The target is the lipopolysaccharide export system protein LptA, from Gammaproteobacteria.

Target sequence: MAKRYFIAIIWLIAPSVFALPEDRDQPIEIAADNAVISDKQNQAEYTGAVLVTQGTLKLEGELVNLKTNEAGEIETFVSKGQPARFENLRRKTDKEPVRGQAFTIEYSYDTDRVILTGDAEITTEDSEFSGPEITYDLNTGEVTASGSRSKRVNMTMQPKKK

Starting minibinder: MLKRVSPEEMKKLLDENGVEYEFEDGKLNLSYDSPSVDEIIFVQKIVDGEKHYALILETNEGSYAVFFKNIEEARKFGEFLEQ

Predicted starting complex, target first:
Amino acid sequence: MAKRYFIAIIWLIAPSVFALPEDRDQPIEIAADNAVISDKQNQAEYTGAVLVTQGTLKLEGELVNLKTNEAGEIETFVSKGQPARFENLRRKTDKEPVRGQAFTIEYSYDTDRVILTGDAEITTEDSEFSGPEITYDLNTGEVTASGSRSKRVNMTMQPKKK
Amino acid sequence: MLKRVSPEEMKKLLDENGVEYEFEDGKLNLSYDSPSVDEIIFVQKIVDGEKHYALILETNEGSYAVFFKNIEEARKFGEFLEQ
């Protein structure tokens, strides 16, 4: 009778019980100057001042590539820019969002992991990390900043920045 | 296998493996070009609503971690390295 499935995977507002992320209950919205969508390749490419939002999650770039699996469910967003930018308020009780930037930001939707690559920086309430690669886990709040040979990795331990 | 070490032990390991470090204005920078170092990793993890921090040094002979129960301990480590 009624078929509303594609939007249901991305836009479905299910009655939450436990353990559902609040951002995941919100619609995904994508704004861009241009979009090329290929159902056969399970991907869409957005260009020009791209902004992806879902609740408090914000992903910005000059280009964002969205991939889905064979069932049409979102797998990844890959944002590229100079820099691309990311932010997310992980818990309602957090005072400030976590913010990140890098040349490439890959958000793995199925695992809730963000990988920032290329002059990566991430800022939390009381610290800042930078290096060639940073991984951020949206579920646990874990930040891992790793170096590579001949490149710096750093952590800044300062009071909150404005 | 990851071995937990003291701040003093970590400083020795960093020095032995040719890791360059600088601490200024609360910012700890590490860099390396030595083949004995595979990776240097800063970790922030939230445990029971509290932030915990670690510095991990992965070498060809083992992996070592120093842990900080809060950002103040991490800052003190940076200050210790500077001395």

All structures and binding outcomes here are computed predictions, not measurements.

With L28I and F42K introduced in the first round, the binder's predicted affinity fell sharply. Binder Phe42 had nestled against target Phe129, Val153, Asn154 and Met155, while binder Leu28 paired its backbone with target Met155. The variant could not be placed reliably. A charge in that largely greasy patch is a likely culprit, though either substitution could have contributed.

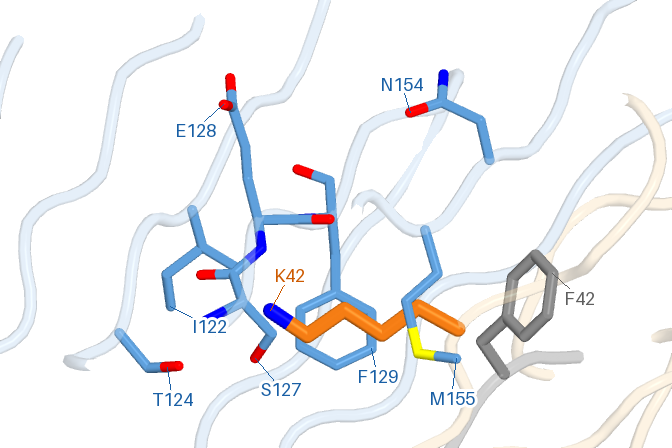
F42K overlaid on the earlier pose near target Phe129 and Met155, with the old side chain gray, the new one orange and target residues blue. Here and below, any dashes link polar atoms that lie close in one sampled model; a bond that most other predictions lack is treated as absent in the text.

Applying V43F to the starting design left predicted binding flat. Valine and phenylalanine both rested against target Glu142, so the larger ring apparently added little. Binder Gln44 also lost its hydrogen bond to target Ser127, and the substitution was not kept.

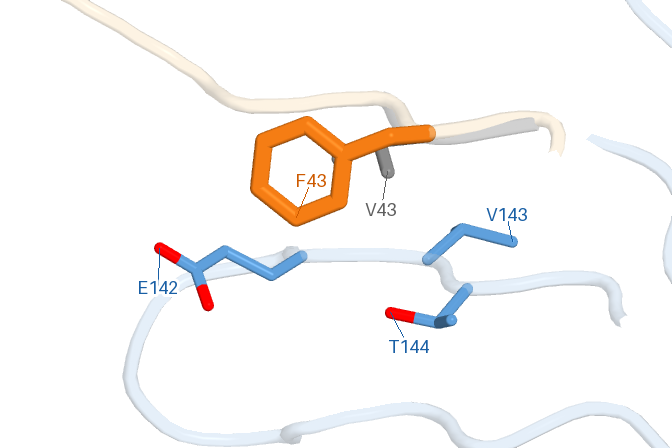
V43F beside target Glu142, Val143 and Thr144.

In the model, L28E appeared to leave the binder far worse at binding LptA, with no dependable pose. Glutamate could in principle make the same backbone hydrogen bond to target Met155 as leucine, which suggests that the trouble was a charged side chain near the target's methionines.

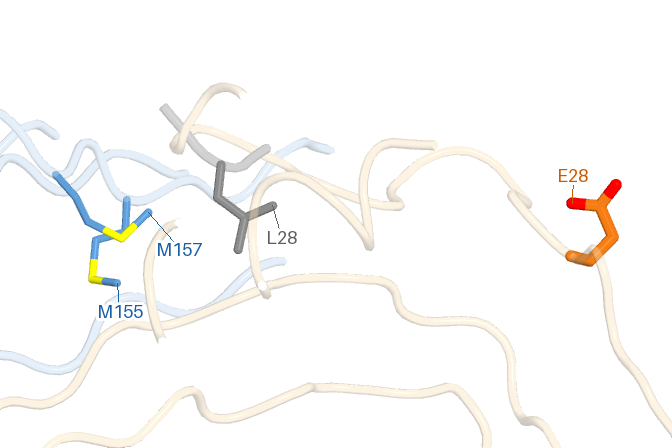
L28E overlaid on the earlier pose near target Met155 and Met157.

With S34A and F42Y in place, predicted affinity fell, and the binding geometry became uncertain. Binder Ser34 had held target Arg149 through a backbone hydrogen bond. The tyrosine's hydroxyl may have suited the nonpolar patch around target Phe129 poorly, but its effect was not tested alone.

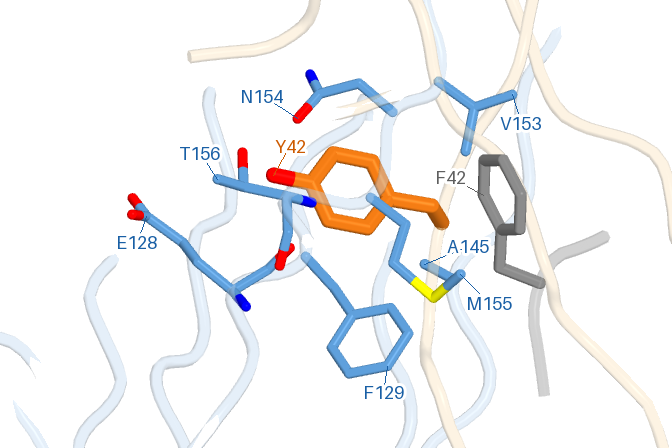
F42Y overlaid on the earlier pose among target Phe129, Val153 and Met155.

When F23I and Y32F were applied, computed binding stayed about level. Binder residue 23 still lay against target Met157, while binder residue 32 lost its hydrogen bond to the backbone of target Gly147 but stayed against that stretch of chain. New salt bridges, from binder Glu24 to target Arg152 and binder Lys27 to target Glu128, brought no net gain, and the starting design remained the running best.

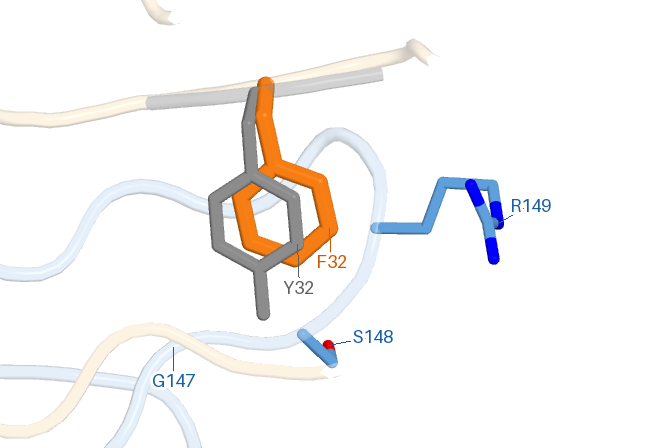
Y32F beside target Gly147, Ser148 and Arg149.

The pair I40Q and K51M appeared to make the modelled binder much weaker, and no trustworthy pose emerged. Binder Ile40 had leaned on target Val153, and binder Lys51 had formed a salt bridge with target Asp126. Making the first contact polar or removing the charge from the second could each have been costly.

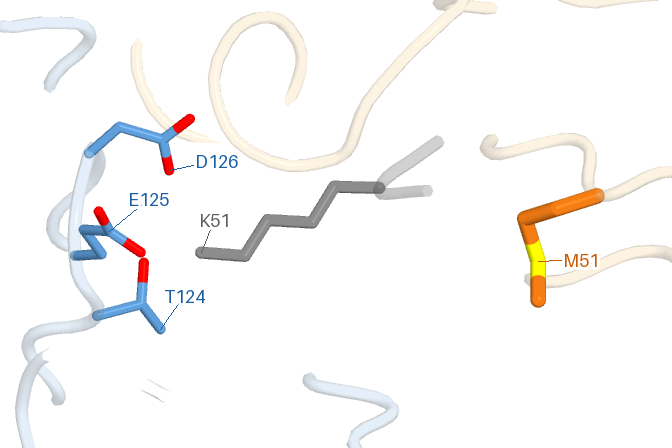
K51M overlaid on the earlier pose near target Glu125 and Asp126.

With F23Y and K27E introduced, predicted affinity rose, giving a new running best. Binder Lys27 had simply rested on target Asn154, whereas glutamate also hydrogen-bonded to it, as a carboxylate readily does with an amide. Binder Tyr23 only grazed target Met157, where phenylalanine had packed, and binder Arg75 gained contact with target Pro159. The new hydrogen bond is a plausible explanation, but the credit belongs to the pair.

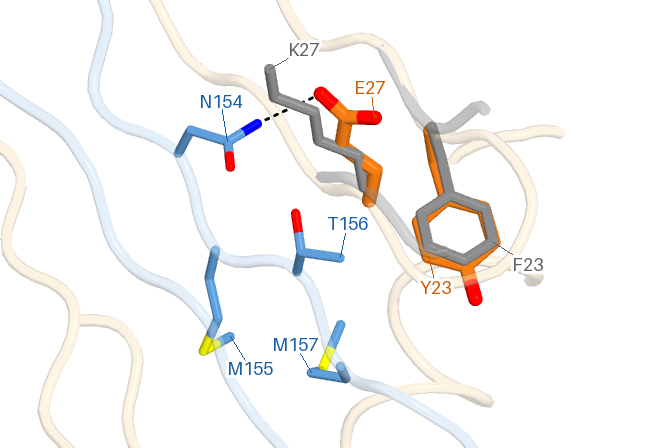
K27E and F23Y along the target stretch from Asn154 to Met157.

Adding Y32L and A74L to that design sent predicted binding steeply down and left its placement unresolved. Binder Tyr32 had lain along target Gly147, Ser148 and Arg149, while binder Ala74 only brushed target Met157. Leucine may have been a poor replacement for the flat ring, too bulky in place of alanine, or both.

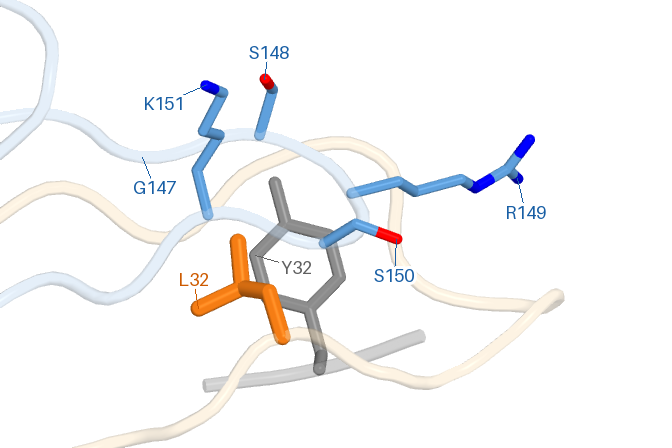
Y32L beside the target stretch from Gly147 to Lys151.

On its own, Y53E appeared to leave the binder far weaker in the model. Binder Tyr53 had hydrogen-bonded to target Ser127 and packed against target Met155, but glutamate scarcely reached either. Binder Tyr32 also rearranged its contacts with the target loop. A shorter, negative side chain probably fitted badly between a methionine and the target's acidic Asp126.

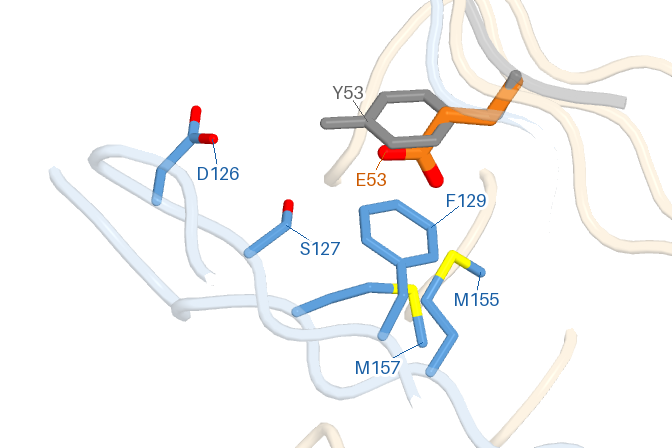
Y53E near target Asp126, Ser127 and Met155.

With Q44K and K45R added, computed affinity rose, and both joined the running best. Binder Lys44 exchanged glutamine's hydrogen bond to target Ser127 for one to Thr124 and a salt bridge with Asp126, while staying against Phe129. Binder Arg45 formed a salt bridge with target Glu142, which lysine had hardly touched in the preceding design, and binder Lys51 gained one with target Glu125. Together, the substitutions seemed to match this acidic surface better.

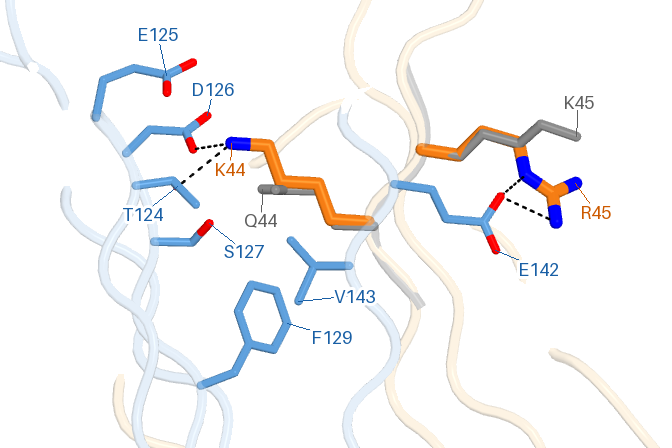
Q44K and K45R near target Thr124, Asp126 and Glu142.

When I41L and R45Q were applied next, predicted binding went down. Binder Leu41 sat more closely against target Thr144 and Ser146 than isoleucine had, but binder Gln45 touched target Glu142 without a salt bridge. The lost charge pairing may have outweighed the extra packing.

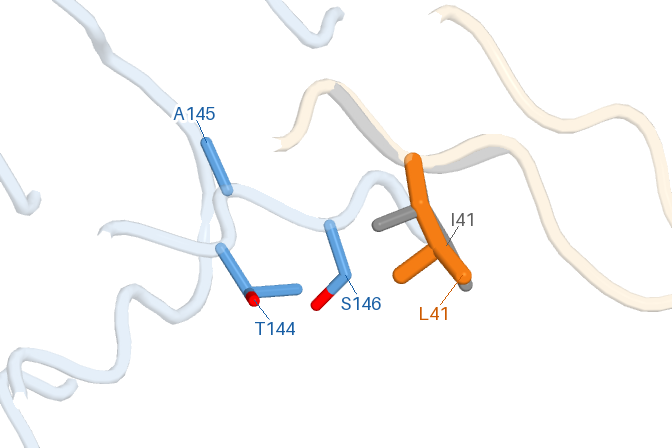
I41L beside target Thr144, Ala145 and Ser146.

In the model, I46M with Y53H appeared to weaken binding greatly. Binder residue 46 made only glancing contacts before and after. Binder His53 packed against target Met155 but lacked the hydrogen bond to target Asp126 that tyrosine made in the running best. As with Y53E, a shorter side chain may have been the problem, although this round did not isolate it.

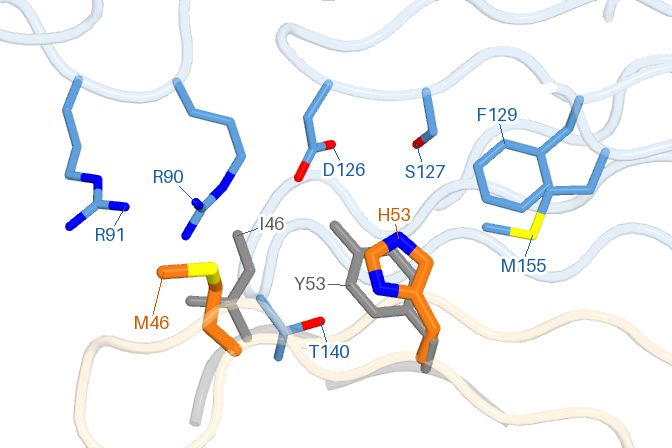
Y53H and I46M with target Asp126, Met155, Arg91 and Thr140.

With L30Y and K44M introduced, predicted affinity dropped heavily, and no convincing pose remained. Methionine could not supply binder Lys44's salt bridge to target Asp126. Binder Leu30 had paired its backbone with target Val153, and a bulky tyrosine might also have disturbed that pairing.

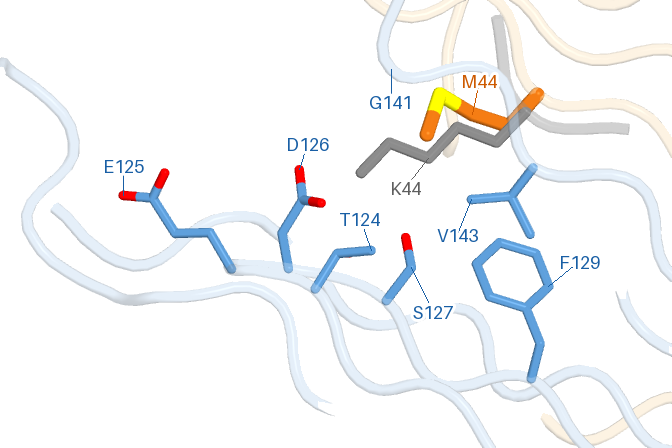
K44M near target Thr124, Asp126 and Phe129.

Applying L28R alone drove computed binding far down, leaving the binder's position in doubt. Binder Leu28 had made backbone hydrogen bonds to target Asn154 and Met155. Both charges had now fared badly here, suggesting that a nonpolar side chain helps hold this strand in place.

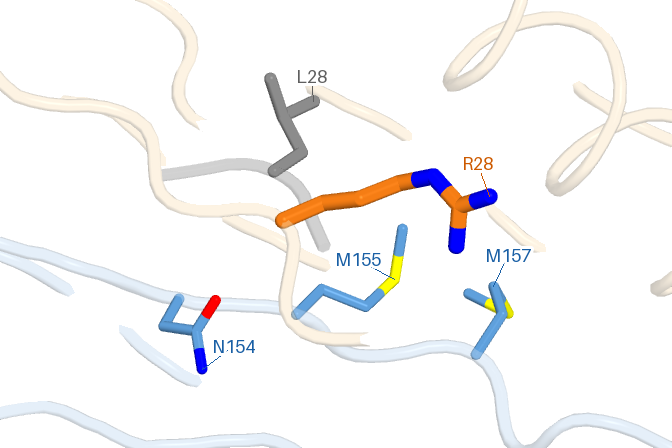
L28R near target Asn154, Met155 and Met157.

Y32F, this time by itself, appeared to improve modelled binding, and it entered the running best. The ring gave up its contacts with target Gly147, including the hydrogen bond, but stayed against target Ser148 and Arg149. Binder Asp33 gained packing against target Ser150, as did binder Ile71 against target Asp126. Removing the hydroxyl may have let the interface settle. The earlier neutral result included F23I and came from a different background, so the benefit may depend on context.

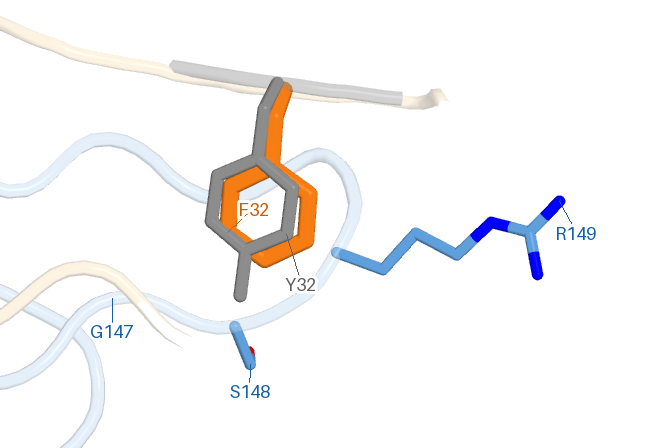
Y32F alongside target Gly147, Ser148 and Arg149.

With F67L introduced, predicted affinity held steady. Neither side chain made lasting contact with the target, which probably explains the indifference. Binder Ile71 lost its contact with target Asp126 at no evident cost, and the running best was unchanged.

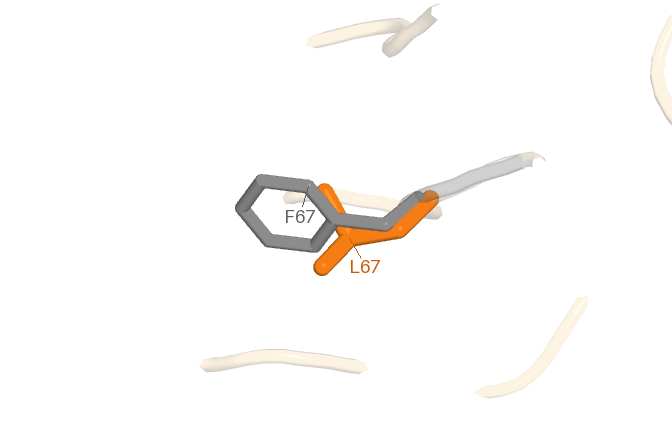
F67L, with no target residue close enough to be drawn.

When D33K and I41A were applied, predicted binding went down. Binder Lys33 kept the backbone hydrogen bond to target Arg149 but lost aspartate's hydrogen bond and packing with target Ser150. Binder Ala41 settled against target Ser146, which isoleucine had only skimmed. Lysine may have been unwelcome beside this basic loop, though the two effects could not be separated.

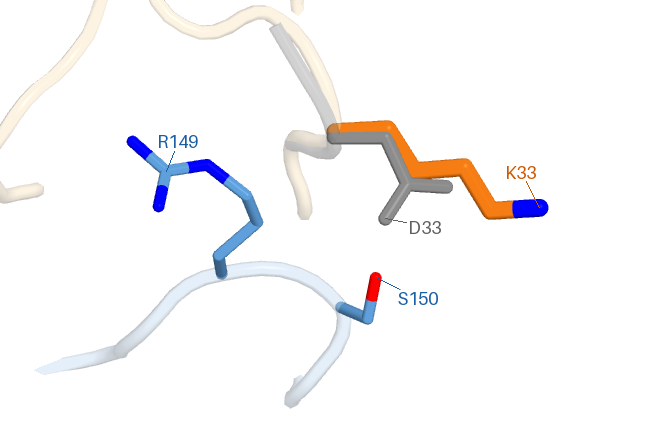
D33K beside target Arg149 and Ser150.

The best design overall carried F23Y, K27E, Y32F, Q44K and K45R. It was predicted to bind far better than the starting design, with a confidently modelled interface.

Final sequence: MLKRVSPEEMKKLLDENGVEYEYEDGELNLSFDSPSVDEIIFVKRIVDGEKHYALILETNEGSYAVFFKNIEEARKFGEFLEQ

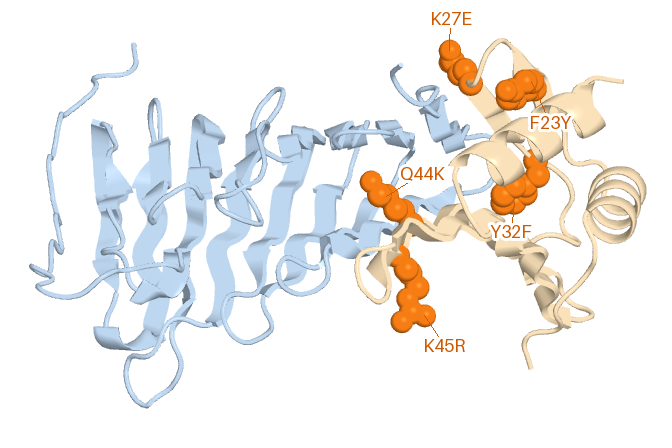
The final complex, with the target pale blue, the binder pale orange and the side chains that differ from the start as orange spheres.

Taken together, the predictions favored a binder that pairs two strands with LptA's own, using the backbones of binder residues 28 and 30 against target Met155 and Val153, and of 40, 42 and 44 against target Gly147, Ala145 and Val143. They favored keeping nonpolar side chains at binder Leu28, Leu30, Ile40 and Phe42, although only position 28 was tested alone. Rings suited two further binder sites: phenylalanine at 32, against target Ser148 and Arg149, and tyrosine at 53, able to hydrogen-bond to target Asp126 or Ser127.

Around that core, the model preferred positive side chains at binder positions 44, 45 and 51, facing target Glu125, Asp126 and Glu142, and acidic hydrogen-bond acceptors at binder positions 27 and 33, facing target Asn154 and Ser150. These preferences came from paired substitutions and are less certain. Binder positions 43 and 67 tolerated the nonpolar swaps tried. The predictions argued most clearly against a charge of either sign at binder position 28, and against trading binder Tyr53 for a short acidic residue.